Target: winged helix-turn-helix DNA-binding domain-containing protein, from Cyanobacteriota: MHPQPTNDTAPQGDAEERDQRSWKRAERAVCSLPYRRTFYGLVSDQAISSAGFCQRTDLDRLFRGRVAAPDSVENDWIWLIRLGVLRREVDGQGLTERVRLTPMGRQLLATWPAEIPTATPLQRLQHWVSRYRPRR
Starting binder, a nanobody: QVQLQESGGGLVQAGGSLRLSCAASGSVSSLNPTTWYRQAPGKQREWVATMITRIGTKYASSVEGRFTLSRDNAKNTVYLQMNSLKPEDTAVYYCNLGDIANQYWGQGTQVTVSS

Folding the sequences together gives this model.
């Protein structure tokens, strides 16, 4: 008798619906945050830390915000990790402070051949609510 | 290795239909998303449609309602059904498979829509 997985009893259609919701949250976040397409290209090729990012001399090519404050950048990246867009790089000693683009992030960015679209006001609101709404 | 071959292009009258095929040698499911682009002479390459398995399909506004993207995993083939064709749909159509780190392109297939 093969084991019955009780924690994954949802129908296949429900799994796809969860994937679609997660995708929409990630899409809204990427479009709402101040990171340029070139930033996502960079972290696809190499891992960087938020502190290292903020010290770069080519920051204008990667970030369109006025100020790249390290704590604000780190908070953005933690949210992108929760959404599955970024992940921490792992070395032989465990998780590092550096981030890489996930397979899901690479797929999402591939849906826009040029620039990341500017988030609509509704998308910005939905992103803000999703990110900052209290959870239990 | 992954090789892509587009086919199904040709000359068609306005209002007609064509079905483009993009056949891949290899596992198409590991190279998500699937995207069609087109390029008219003297113009920049234009995004047409993207399919992401389990997520859905998105279309450029200029083709939505007229074009349908589909996939046959058993044949490793992606299809672009083009209905109600217009002269402005004239272009070389390119199939692209993969994410931003690993992309594979076909050689293109010409679609010409005469008025």
């Amino acid at each position: 008798m093969h084991p019955q997985p009780t924690n994954d009893t949802a129908p296949q259609g429900d799994a796809e619906e969860r994937d679609q919701r997660s995708w929409k949250r990630a899409e809204r976040a990427v479009c709402s945050l101040p990171y340029r397409r070139t930033f996502y290209g960079l972290v696809s090729d190499q891992a960087i830390s938020s502190a290292g990012f903020c010290q770069r001399t080519d920051l204008d090519r990667l970030f369109r915000g006025r100020v790249a404050a390290p704590d604000s950048v780190e908070n953005d990246w933690i949210w992108l990790i929760r959404l599955g867009v970024l992940r921490r790089e792992v070395d032989g000693q465990g998780l590092t402070e550096r981030v890489r683009l996930t397979p899901m992030g690479r797929q999402l960015l591939a849906t826009w051949p040029a620039e990341i679209p500017t988030a609509t006001p509704l998308q910005r609101l939905q992103h803000w609510v999703s990110r900052y709404r209290p959870r239990r | 290795q992954v090789q892509l071959q587009e086919s199904g292009g040709g000359l068609v009258q306005a209002g007609g239909s064509l079905r483009l095929s993009c056949a891949a040698s290899g596992s198409v499911s590991s190279l998500n998303p699937t995207t069609w682009y087109r390029q008219a002479p003297g113009k920049q390459r234009e995004w047409v449609a993207t399919m992401i398995t389990r997520i859905g399909t998105k279309y450029a506004s200029s083709v939505e309602g007229r074009f349908t993207l589909s996939r046959d995993n058993a044949k490793n083939t992606v299809y672009l059904q083009m209905n109600s064709l217009k002269p402005e749909d004239t272009a070389v159509y390119y199939c692209n498979l993969g994410d931003i780190a690993n992309q594979y392109w076909g050689q293109g297939t010409q679609v010409t829509v005469s008025s």

Every structure here is a computed model, and every change in binding is a prediction, not a measurement. Residues are numbered sequentially along each chain.

## Trial 1: Pro33 and Ile52

Q: In the binder's CDR1, Pro33 packs against the target's Gln107 and Ala110. In CDR2, Ile52 packs against the target's Trp23 and Thr111. Which direction does predicted binding move with P33L + I52V?

A: Downward, and by a large margin. The mutant's model settles on no reliable pose, so the new contacts can't be read. Both edits swap one nonpolar side chain for another, so a change in polarity doesn't explain the drop, and the pair can't be separated. The parent sequence stays as it was.

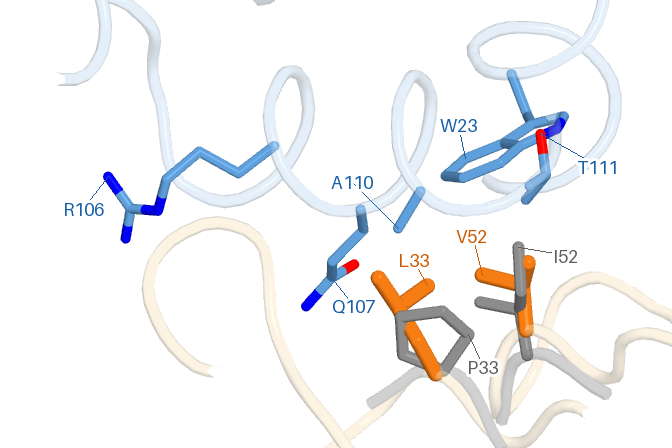
P33L + I52V laid onto the earlier pose, with the old side chains in gray, the new ones in orange and the target's Trp23, Arg106, Gln107, Ala110 and Thr111 in blue. The close-ups each come from a single predicted structure, whose polar contacts are dashed; a bond that most other predictions lack is treated as absent in the text.

## Trial 2: Arg54 and Asp99

Q: Arg54, in CDR2, forms a salt bridge (a pairing of opposite charges) with the target's Asp19. Asp99, in CDR3, forms another with the target's Arg106 and also packs on Arg106 and Gln107. How would R54Y + D99W change the binder's predicted engagement with the target?

A: It weakens engagement severely in the prediction. No trustworthy pose emerges for either aromatic replacement. A likely reason is charge: neither Tyr nor Trp carries one under ordinary conditions, so both salt bridges lose the binder's half. The parent sequence is kept.

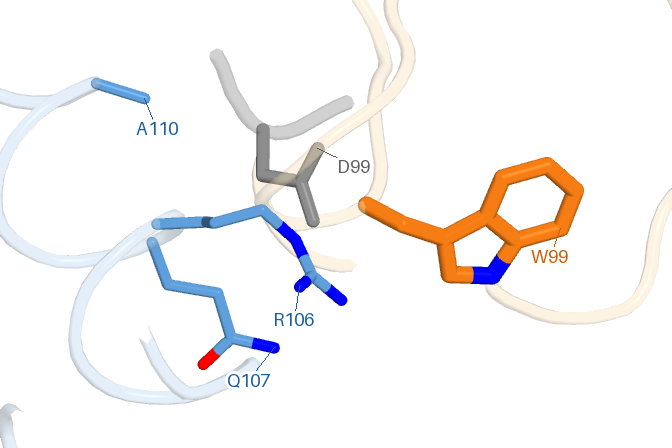
D99W laid onto the earlier pose, near the target's Arg106, Gln107 and Ala110.

## Trial 3: Arg54, Gly98, Ala101 and Gln103

Q: Arg54 again pairs with the target's Asp19. The other three positions are in CDR3: Gly98 makes slight contact with the target's Ala110, Ala101 grazes the target's Ser44 and Arg106, and Gln103 has no lasting contact with the target. Would you expect R54G + G98A + A101Y + Q103N to help this binder engage the target?

A: No, it should hinder engagement; the predicted loss is clear, though not among the largest. The modelled placement is too uncertain to show what the new residues touch. Gly54 has no side chain to answer Asp19's negative charge, which may contribute, but four edits moved together and none can be singled out. The parent sequence is unchanged.

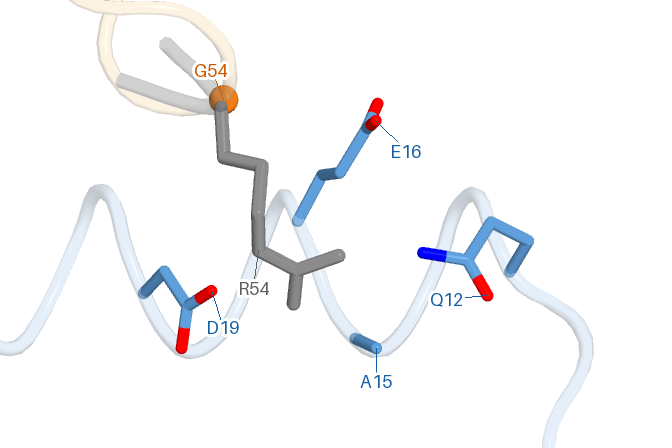
R54G laid onto the earlier pose, near the target's Gln12, Ala15, Glu16 and Asp19.

## Trial 4: Thr50 and Asp99

Q: Thr50, in CDR2, only brushes the target's Thr111, while Asp99 in CDR3 holds its salt bridge to the target's Arg106 and packs on Arg106 and Gln107. Is T50Q + D99N deleterious to predicted binding of the target?

A: Yes, strongly deleterious by prediction. The model can't place the mutant with confidence. Asn is close to Asp in size but neutral, so the lost charge opposite Arg106 is a plausible cause, though T50Q may share the blame. Neither edit is carried forward.

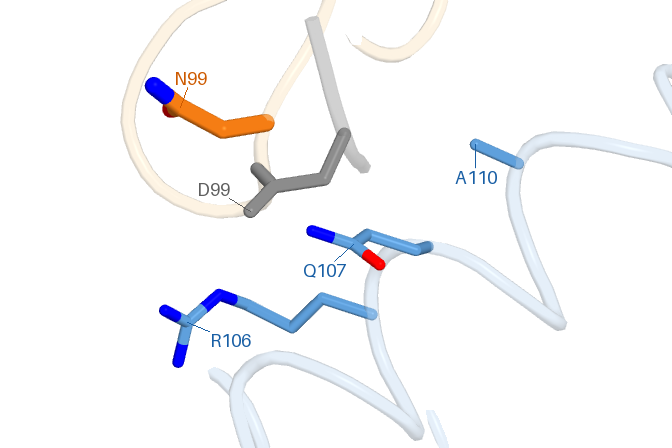
D99N laid onto the earlier pose, near the target's Arg106, Gln107 and Ala110.

## Trial 5: Arg54, Gly98, Asp99 and Ala101

Q: This mutant changes both charged partners, Arg54 (to the target's Asp19) and Asp99 (to the target's Arg106), along with two CDR3 residues in light contact: Gly98 near the target's Ala110, and Ala101 near the target's Ser44 and Arg106. Is R54S + G98K + D99G + A101Y harmful or helpful to the predicted complex with the target?

A: Harmful, with a large predicted loss. Again the binding pose is unreliable, and the new contacts are unknown. Ser54 and Gly99 are both uncharged, so the likeliest reason is that two salt bridges are given up at once; the shares of G98K and A101Y remain hidden. The parent sequence stands.

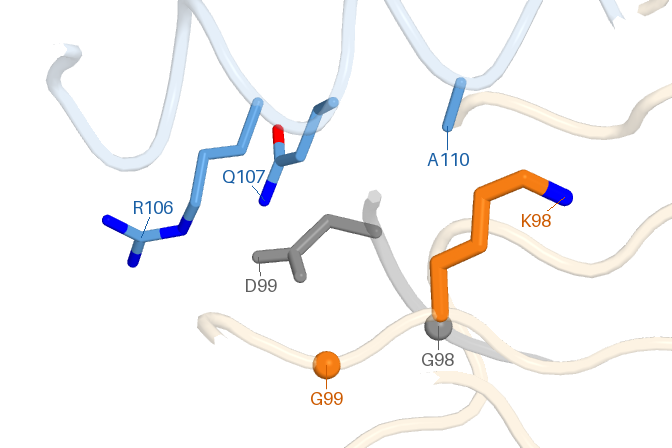
G98K + D99G laid onto the earlier pose, near the target's Arg106, Gln107 and Ala110.

## Trial 6: Arg54 and Lys58

Q: Two positively charged CDR2 residues face two acidic target residues: Arg54 pairs with Asp19, and Lys58 pairs with Glu27. Which direction does predicted binding move with R54L + K58R?

A: Downward, and steeply. The prediction gives no dependable pose. The two edits differ in kind: K58R keeps a positive charge, while R54L removes one. The missing charge opposite Asp19 is therefore the easier explanation, but the pair was never split. The parent sequence stays in place.

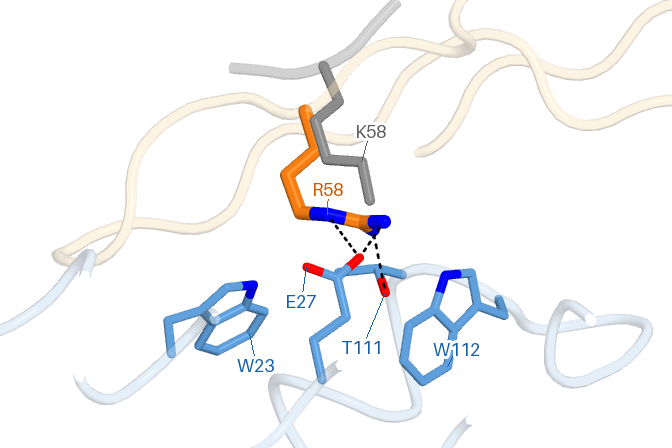
K58R near the target's Trp23, Glu27, Thr111 and Trp112.

## Trial 7: Lys58 and Ala101

Q: Lys58 in CDR2 has its salt bridge with the target's Glu27, and Ala101 in CDR3 lightly meets the target's Ser44 and Arg106. How would K58Y + A101Y change the binder's predicted engagement with the target?

A: It weakens engagement greatly in the computed ranking, and where the two tyrosines land is unclear. Tyr58 can't supply the positive charge that Lys58 offered Glu27, which probably costs something. Tyr101 is also much bulkier than Ala, so the loss can't be assigned to one position. The edits are dropped.

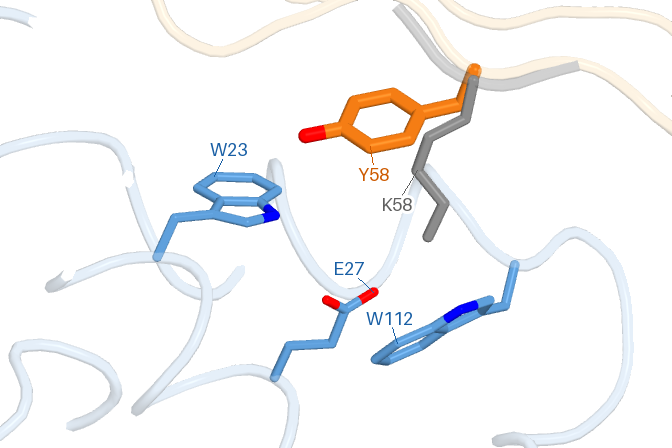
K58Y laid onto the earlier pose, near the target's Trp23, Glu27 and Trp112.

## Trial 8: Asn32, Ile52, Ile55 and Asp99

Q: Asn32 in CDR1 just reaches the target's Gln107. In CDR2, Ile52 packs on the target's Trp23 and Thr111, while Ile55 packs on Asp19, Gln20 and Trp23 and makes a hydrogen bond to Gln20 through its own backbone. Asp99 in CDR3 keeps its salt bridge to the target's Arg106. Would you expect N32Y + I52V + I55Y + D99N to help this binder engage the target?

A: No, it should hinder engagement, and the predicted penalty is large. No credible pose is available for the mutant. Losing Asp99's charge may be part of the story, as Asn is neutral, but three other contact residues changed too. The parent sequence remains.

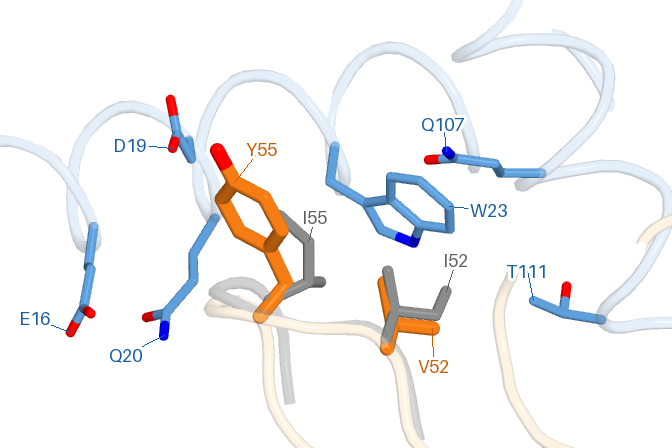
I52V + I55Y laid onto the earlier pose, near the target's Glu16, Asp19, Gln20, Trp23, Gln107 and Thr111.

## Trial 9: Pro33 and Arg54

Q: Pro33 in CDR1 packs on the target's Gln107 and Ala110, and Arg54 in CDR2 pairs with the target's Asp19. Is P33L + R54M deleterious to predicted binding of the target?

A: Yes, and heavily so in the prediction. The mutant's position on the target is not resolved with any confidence. Met is long but uncharged, so it can't restore the salt bridge to Asp19; that is a reasonable inference, though P33L could also contribute. Neither edit is kept.

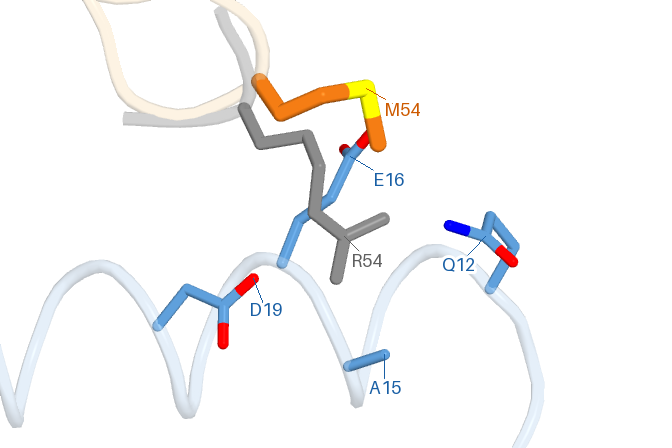
R54M laid onto the earlier pose, near the target's Gln12, Ala15, Glu16 and Asp19.

## Trial 10: Asn32 and Asp99

Q: Asn32 in CDR1 has a slight contact with the target's Gln107. Asp99 in CDR3 packs on Gln107 and Arg106 and forms a salt bridge with Arg106. Is N32L + D99W harmful or helpful to the predicted complex with the target?

A: Harmful, by a wide predicted margin. The model offers no firm pose. Trp99 is large and uncharged, so Arg106 probably loses its ionic partner, although the effect of N32L is mixed in. The parent sequence is retained.

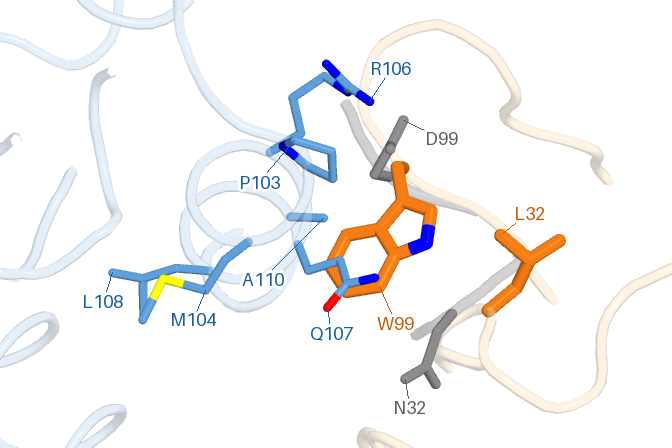
N32L + D99W laid onto the earlier pose, near the target's Pro103, Met104, Arg106, Gln107, Leu108 and Ala110.

## Trial 11: Leu31 and Ala101

Q: Leu31, in CDR1, has no lasting contact with the target. Ala101, in CDR3, skims the target's Ser44 and Arg106. Which direction does predicted binding move with L31S + A101S?

A: Upward, by a clear step. Ser31 now makes a backbone hydrogen bond to the target's Gln107, while Ser101 has no steady contact. Elsewhere in the binder, Pro33 gains packing on the target's Thr111, Ile52 gains packing on Gln107, and Thr53 gains a backbone hydrogen bond to Gln107. In exchange, Asp99 stops packing on Arg106 and Gln107, and Ile100 leaves Leu101. The new contacts around Gln107 may outweigh those losses, but the two edits can't be credited separately. Both join the parent sequence.

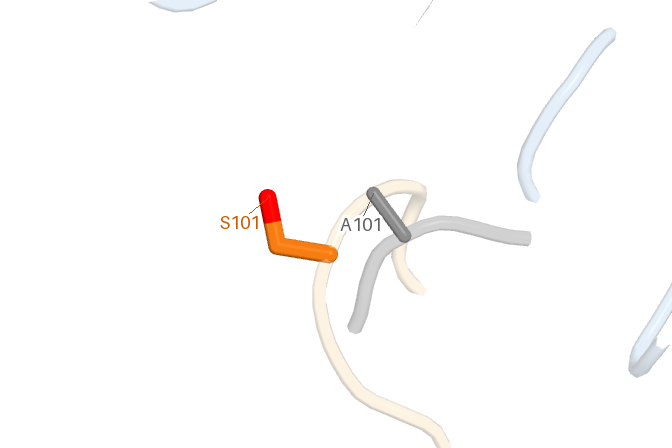
A101S with the old binder laid onto the new pose; no target residue is close enough to be drawn.

## Trial 12: Ile52 and Thr53

Q: In CDR2 of the updated parent sequence, Ile52 packs on the target's Trp23, Gln107 and Thr111, and Thr53 makes a backbone hydrogen bond to Gln107. How would I52V + T53V change the binder's predicted engagement with the target?

A: It leaves engagement about the same in the prediction. Val52 keeps its packing on Trp23 but not on Gln107 or Thr111, and Val53 merely grazes Gln107. The contacts shrink while the ranking holds, so they don't explain the result. With no predicted gain, the edits are not adopted.

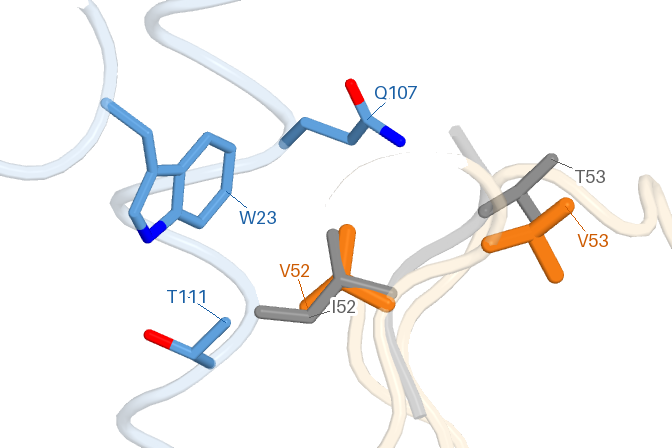
I52V + T53V near the target's Trp23, Gln107 and Thr111.

## Trial 13: Thr53, Arg54, Lys58 and Asn96

Q: In CDR2, Thr53 has its backbone hydrogen bond to the target's Gln107, Arg54 its salt bridge to Asp19, and Lys58 now only a light touch on Glu27. Asn96, in CDR3, is in faint contact with the target's Pro113. Would you expect T53N + R54G + K58Y + N96G to help this binder engage the target?

A: No, it should hinder engagement, with a large predicted drop. The mutant has no pose worth reading in detail. Two positive side chains vanish from a region facing acidic Asp19 and Glu27, which plausibly matters, but the four edits can't be untangled. The parent sequence holds.

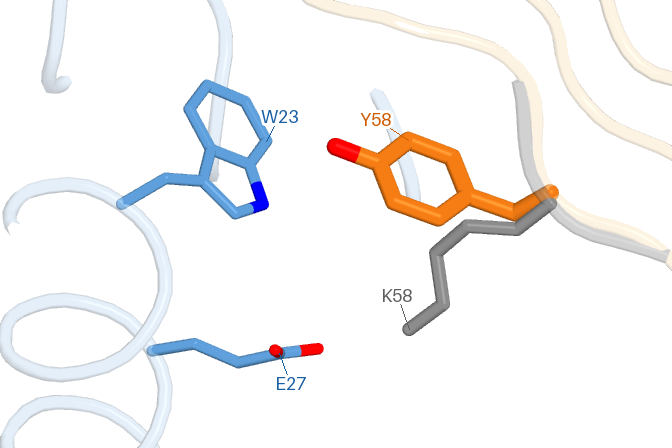
K58Y laid onto the earlier pose, near the target's Trp23 and Glu27.

## Trial 14: Thr53 and Ile100

Q: Thr53 in CDR2 makes its backbone hydrogen bond to the target's Gln107. Ile100 in CDR3 makes one to the target's Arg37 and packs on Tyr40, Gly41 and Leu109. Is T53P + I100L deleterious to predicted binding of the target?

A: No; it is advantageous, a clear predicted gain. The whole pose shifts. Pro53 has no steady contact, while Leu100 packs on the target's Tyr40, Arg106 and Leu109 and forms a backbone-to-backbone hydrogen bond with Arg106. Asp99 packs on Arg106 and Gln107 again, and Ser101 hydrogen-bonds to Ser44. Lost are Ser31's hydrogen bond to Gln107, Pro33's packing on Ala110 and Ile52's on Gln107. The fuller CDR3 contact may account for the gain, though which edit drives the shift is unknown. Both are carried forward.

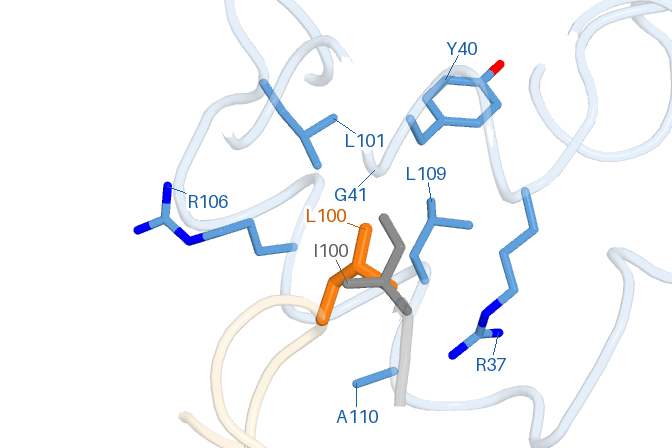
I100L near the target's Arg37, Tyr40, Gly41, Leu101, Arg106, Leu109 and Ala110.

## Trial 15: Ser31, Met51, Tyr59 and Ser101

Q: Ser31 in CDR1 now barely meets the target's Gln107. Met51 and Tyr59, both in CDR2, have no steady contact with the target. Ser101 in CDR3 hydrogen-bonds to the target's Ser44. Is S31R + M51F + Y59F + S101V harmful or helpful to the predicted complex with the target?

A: Helpful, again by a clear predicted margin. Val101 gives up the hydrogen bond and packs on the target's Arg106 instead. Arg31 lies lightly against Asp19 and Gln107, and Phe51 and Phe59 still have no steady contact. Arg31's positive charge near acidic Asp19 may be favorable, but the contacts don't show which of the four edits matters. All four enter the parent sequence.

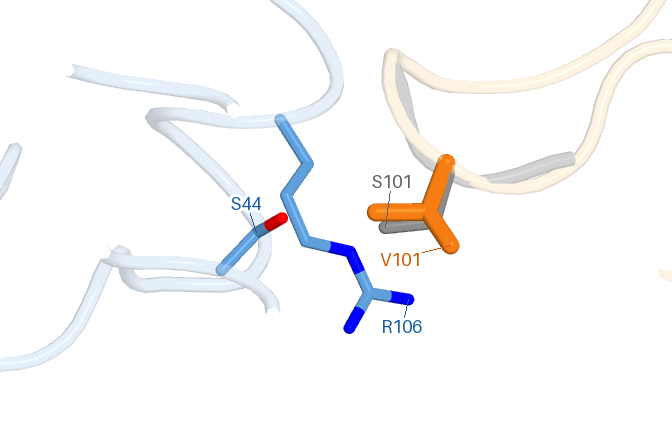
S101V near the target's Ser44 and Arg106.

## Trial 16: Pro33 and Leu100

Q: Pro33 in CDR1 packs on the target's Gln107 and Thr111. Leu100 in CDR3 packs on Tyr40, Arg106 and Leu109 and shares a backbone-to-backbone hydrogen bond with Arg106. Which direction does predicted binding move with P33E + L100V?

A: Downward, by a large amount. The modelled complex loses its definition, leaving the new contacts unknown. Val is smaller than Leu and would probably fill the space beside Tyr40 and Leu109 less well, but P33E also puts a charge where a nonpolar residue sat. The edits are rejected together.

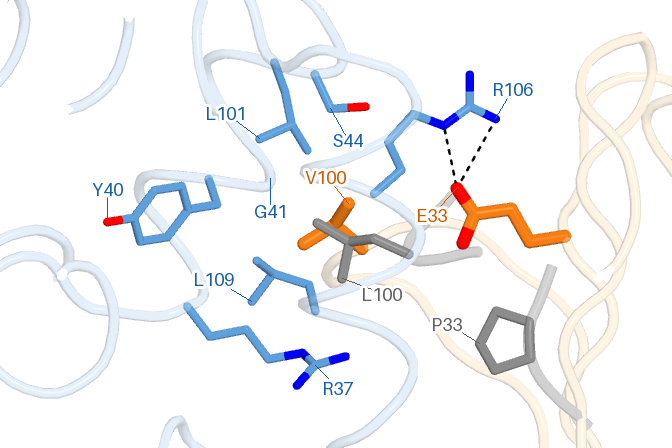
P33E + L100V near the target's Arg37, Tyr40, Gly41, Ser44, Leu101, Arg106 and Leu109.

## Trial 17: Ile52 and Ile55

Q: Ile52 packs on the target's Trp23 and Thr111. Its CDR2 neighbor Ile55 packs on Asp19, Gln20 and Trp23, with a backbone hydrogen bond to Gln20. How would I52Y + I55L change the binder's predicted engagement with the target?

A: It weakens engagement substantially in the prediction, and the pose can no longer be trusted. Tyr is considerably larger than Ile, so it may crowd the surface around Trp23. I55L is a gentler change on paper, yet its share is not isolated. The parent sequence stays.

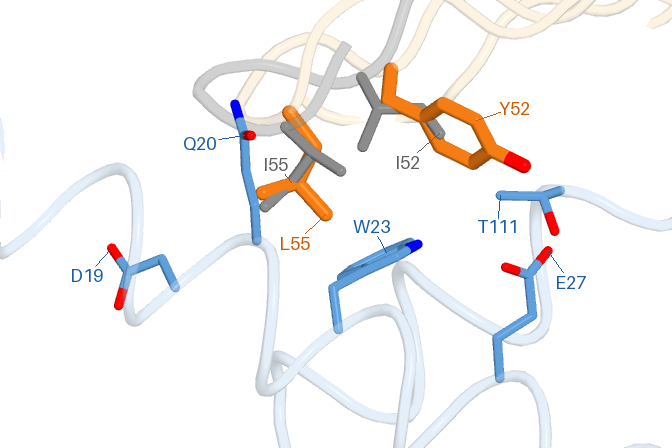
I52Y + I55L near the target's Asp19, Gln20, Trp23, Glu27 and Thr111.

## Trial 18: Asn32 and Ile52

Q: Asn32 in CDR1 now hydrogen-bonds to the target's Gln107, and Ile52 in CDR2 packs on Trp23 and Thr111. Would you expect N32M + I52T to help this binder engage the target?

A: No, it should hinder engagement, with a large predicted loss. Met32 has no steady contact, and Thr52 keeps Trp23 but loses Thr111. Pro33 also leaves Thr111. The binder's Trp47 newly packs on the target's Pro113, and Thr50 on Thr111, but these gains don't rescue the ranking. Met's nonpolar side chain is a poor substitute for Asn beside polar Gln107, which may be part of the cause. Neither edit is kept.

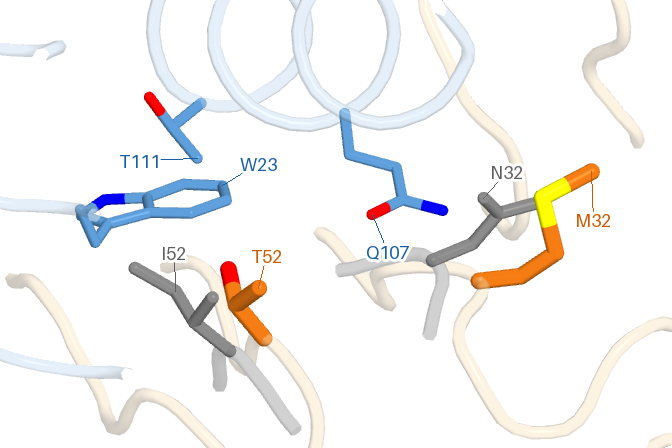
N32M + I52T near the target's Trp23, Gln107 and Thr111.

## The best design

The mutant from trial 15 remains the overall best, and it is predicted to be far better than the start. It carries L31R + M51F + T53P + Y59F + I100L + A101V.

Final binder: QVQLQESGGGLVQAGGSLRLSCAASGSVSSRNPTTWYRQAPGKQREWVATFIPRIGTKFASSVEGRFTLSRDNAKNTVYLQMNSLKPEDTAVYYCNLGDLVNQYWGQGTQVTVSS

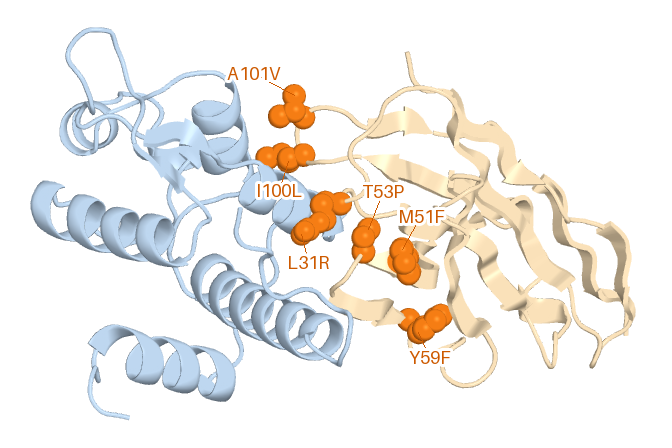
The whole final complex, with the target in pale blue, the binder in pale orange and the side chains that differ from the start as orange spheres.

## What this target wants from a binder

The predictions favor matching charges at the edges of the interface. Position 54 wants a positive side chain for the target's Asp19: every uncharged replacement tried there lost. Position 99 wants a negative one for Arg106, and Trp, Asn and Gly all lost. Position 58 likely wants Lys for Glu27. Tyr failed there twice; Arg failed once, but beside an edit that removed Arg54, so it is not ruled out. All these edits came in company, so the evidence is consistent rather than isolated.

Between the charges, the predictions favor compact nonpolar side chains. Ile52 and Ile55 cover Trp23. Val52 was tolerated in one pair, whereas Tyr52 and Thr52 appeared only in losing mutants, as did Tyr55 and Leu55. Pro33 suits the patch by Gln107 and Thr111, and Leu and Glu fared badly there, again alongside other edits. Asn32 is best left polar and unenlarged: Tyr, Leu and Met all sat in losing sets.

In CDR3, Leu100 fits against Tyr40 and Leu109, and Val101 packs on Arg106. Both arrived in winning groups, so their individual worth is unproven. Tyr101 is best avoided, having lost in all three of its trials. Arg31, Phe51, Pro53 and Phe59 also came with gains, but their few or absent steady contacts leave their roles open.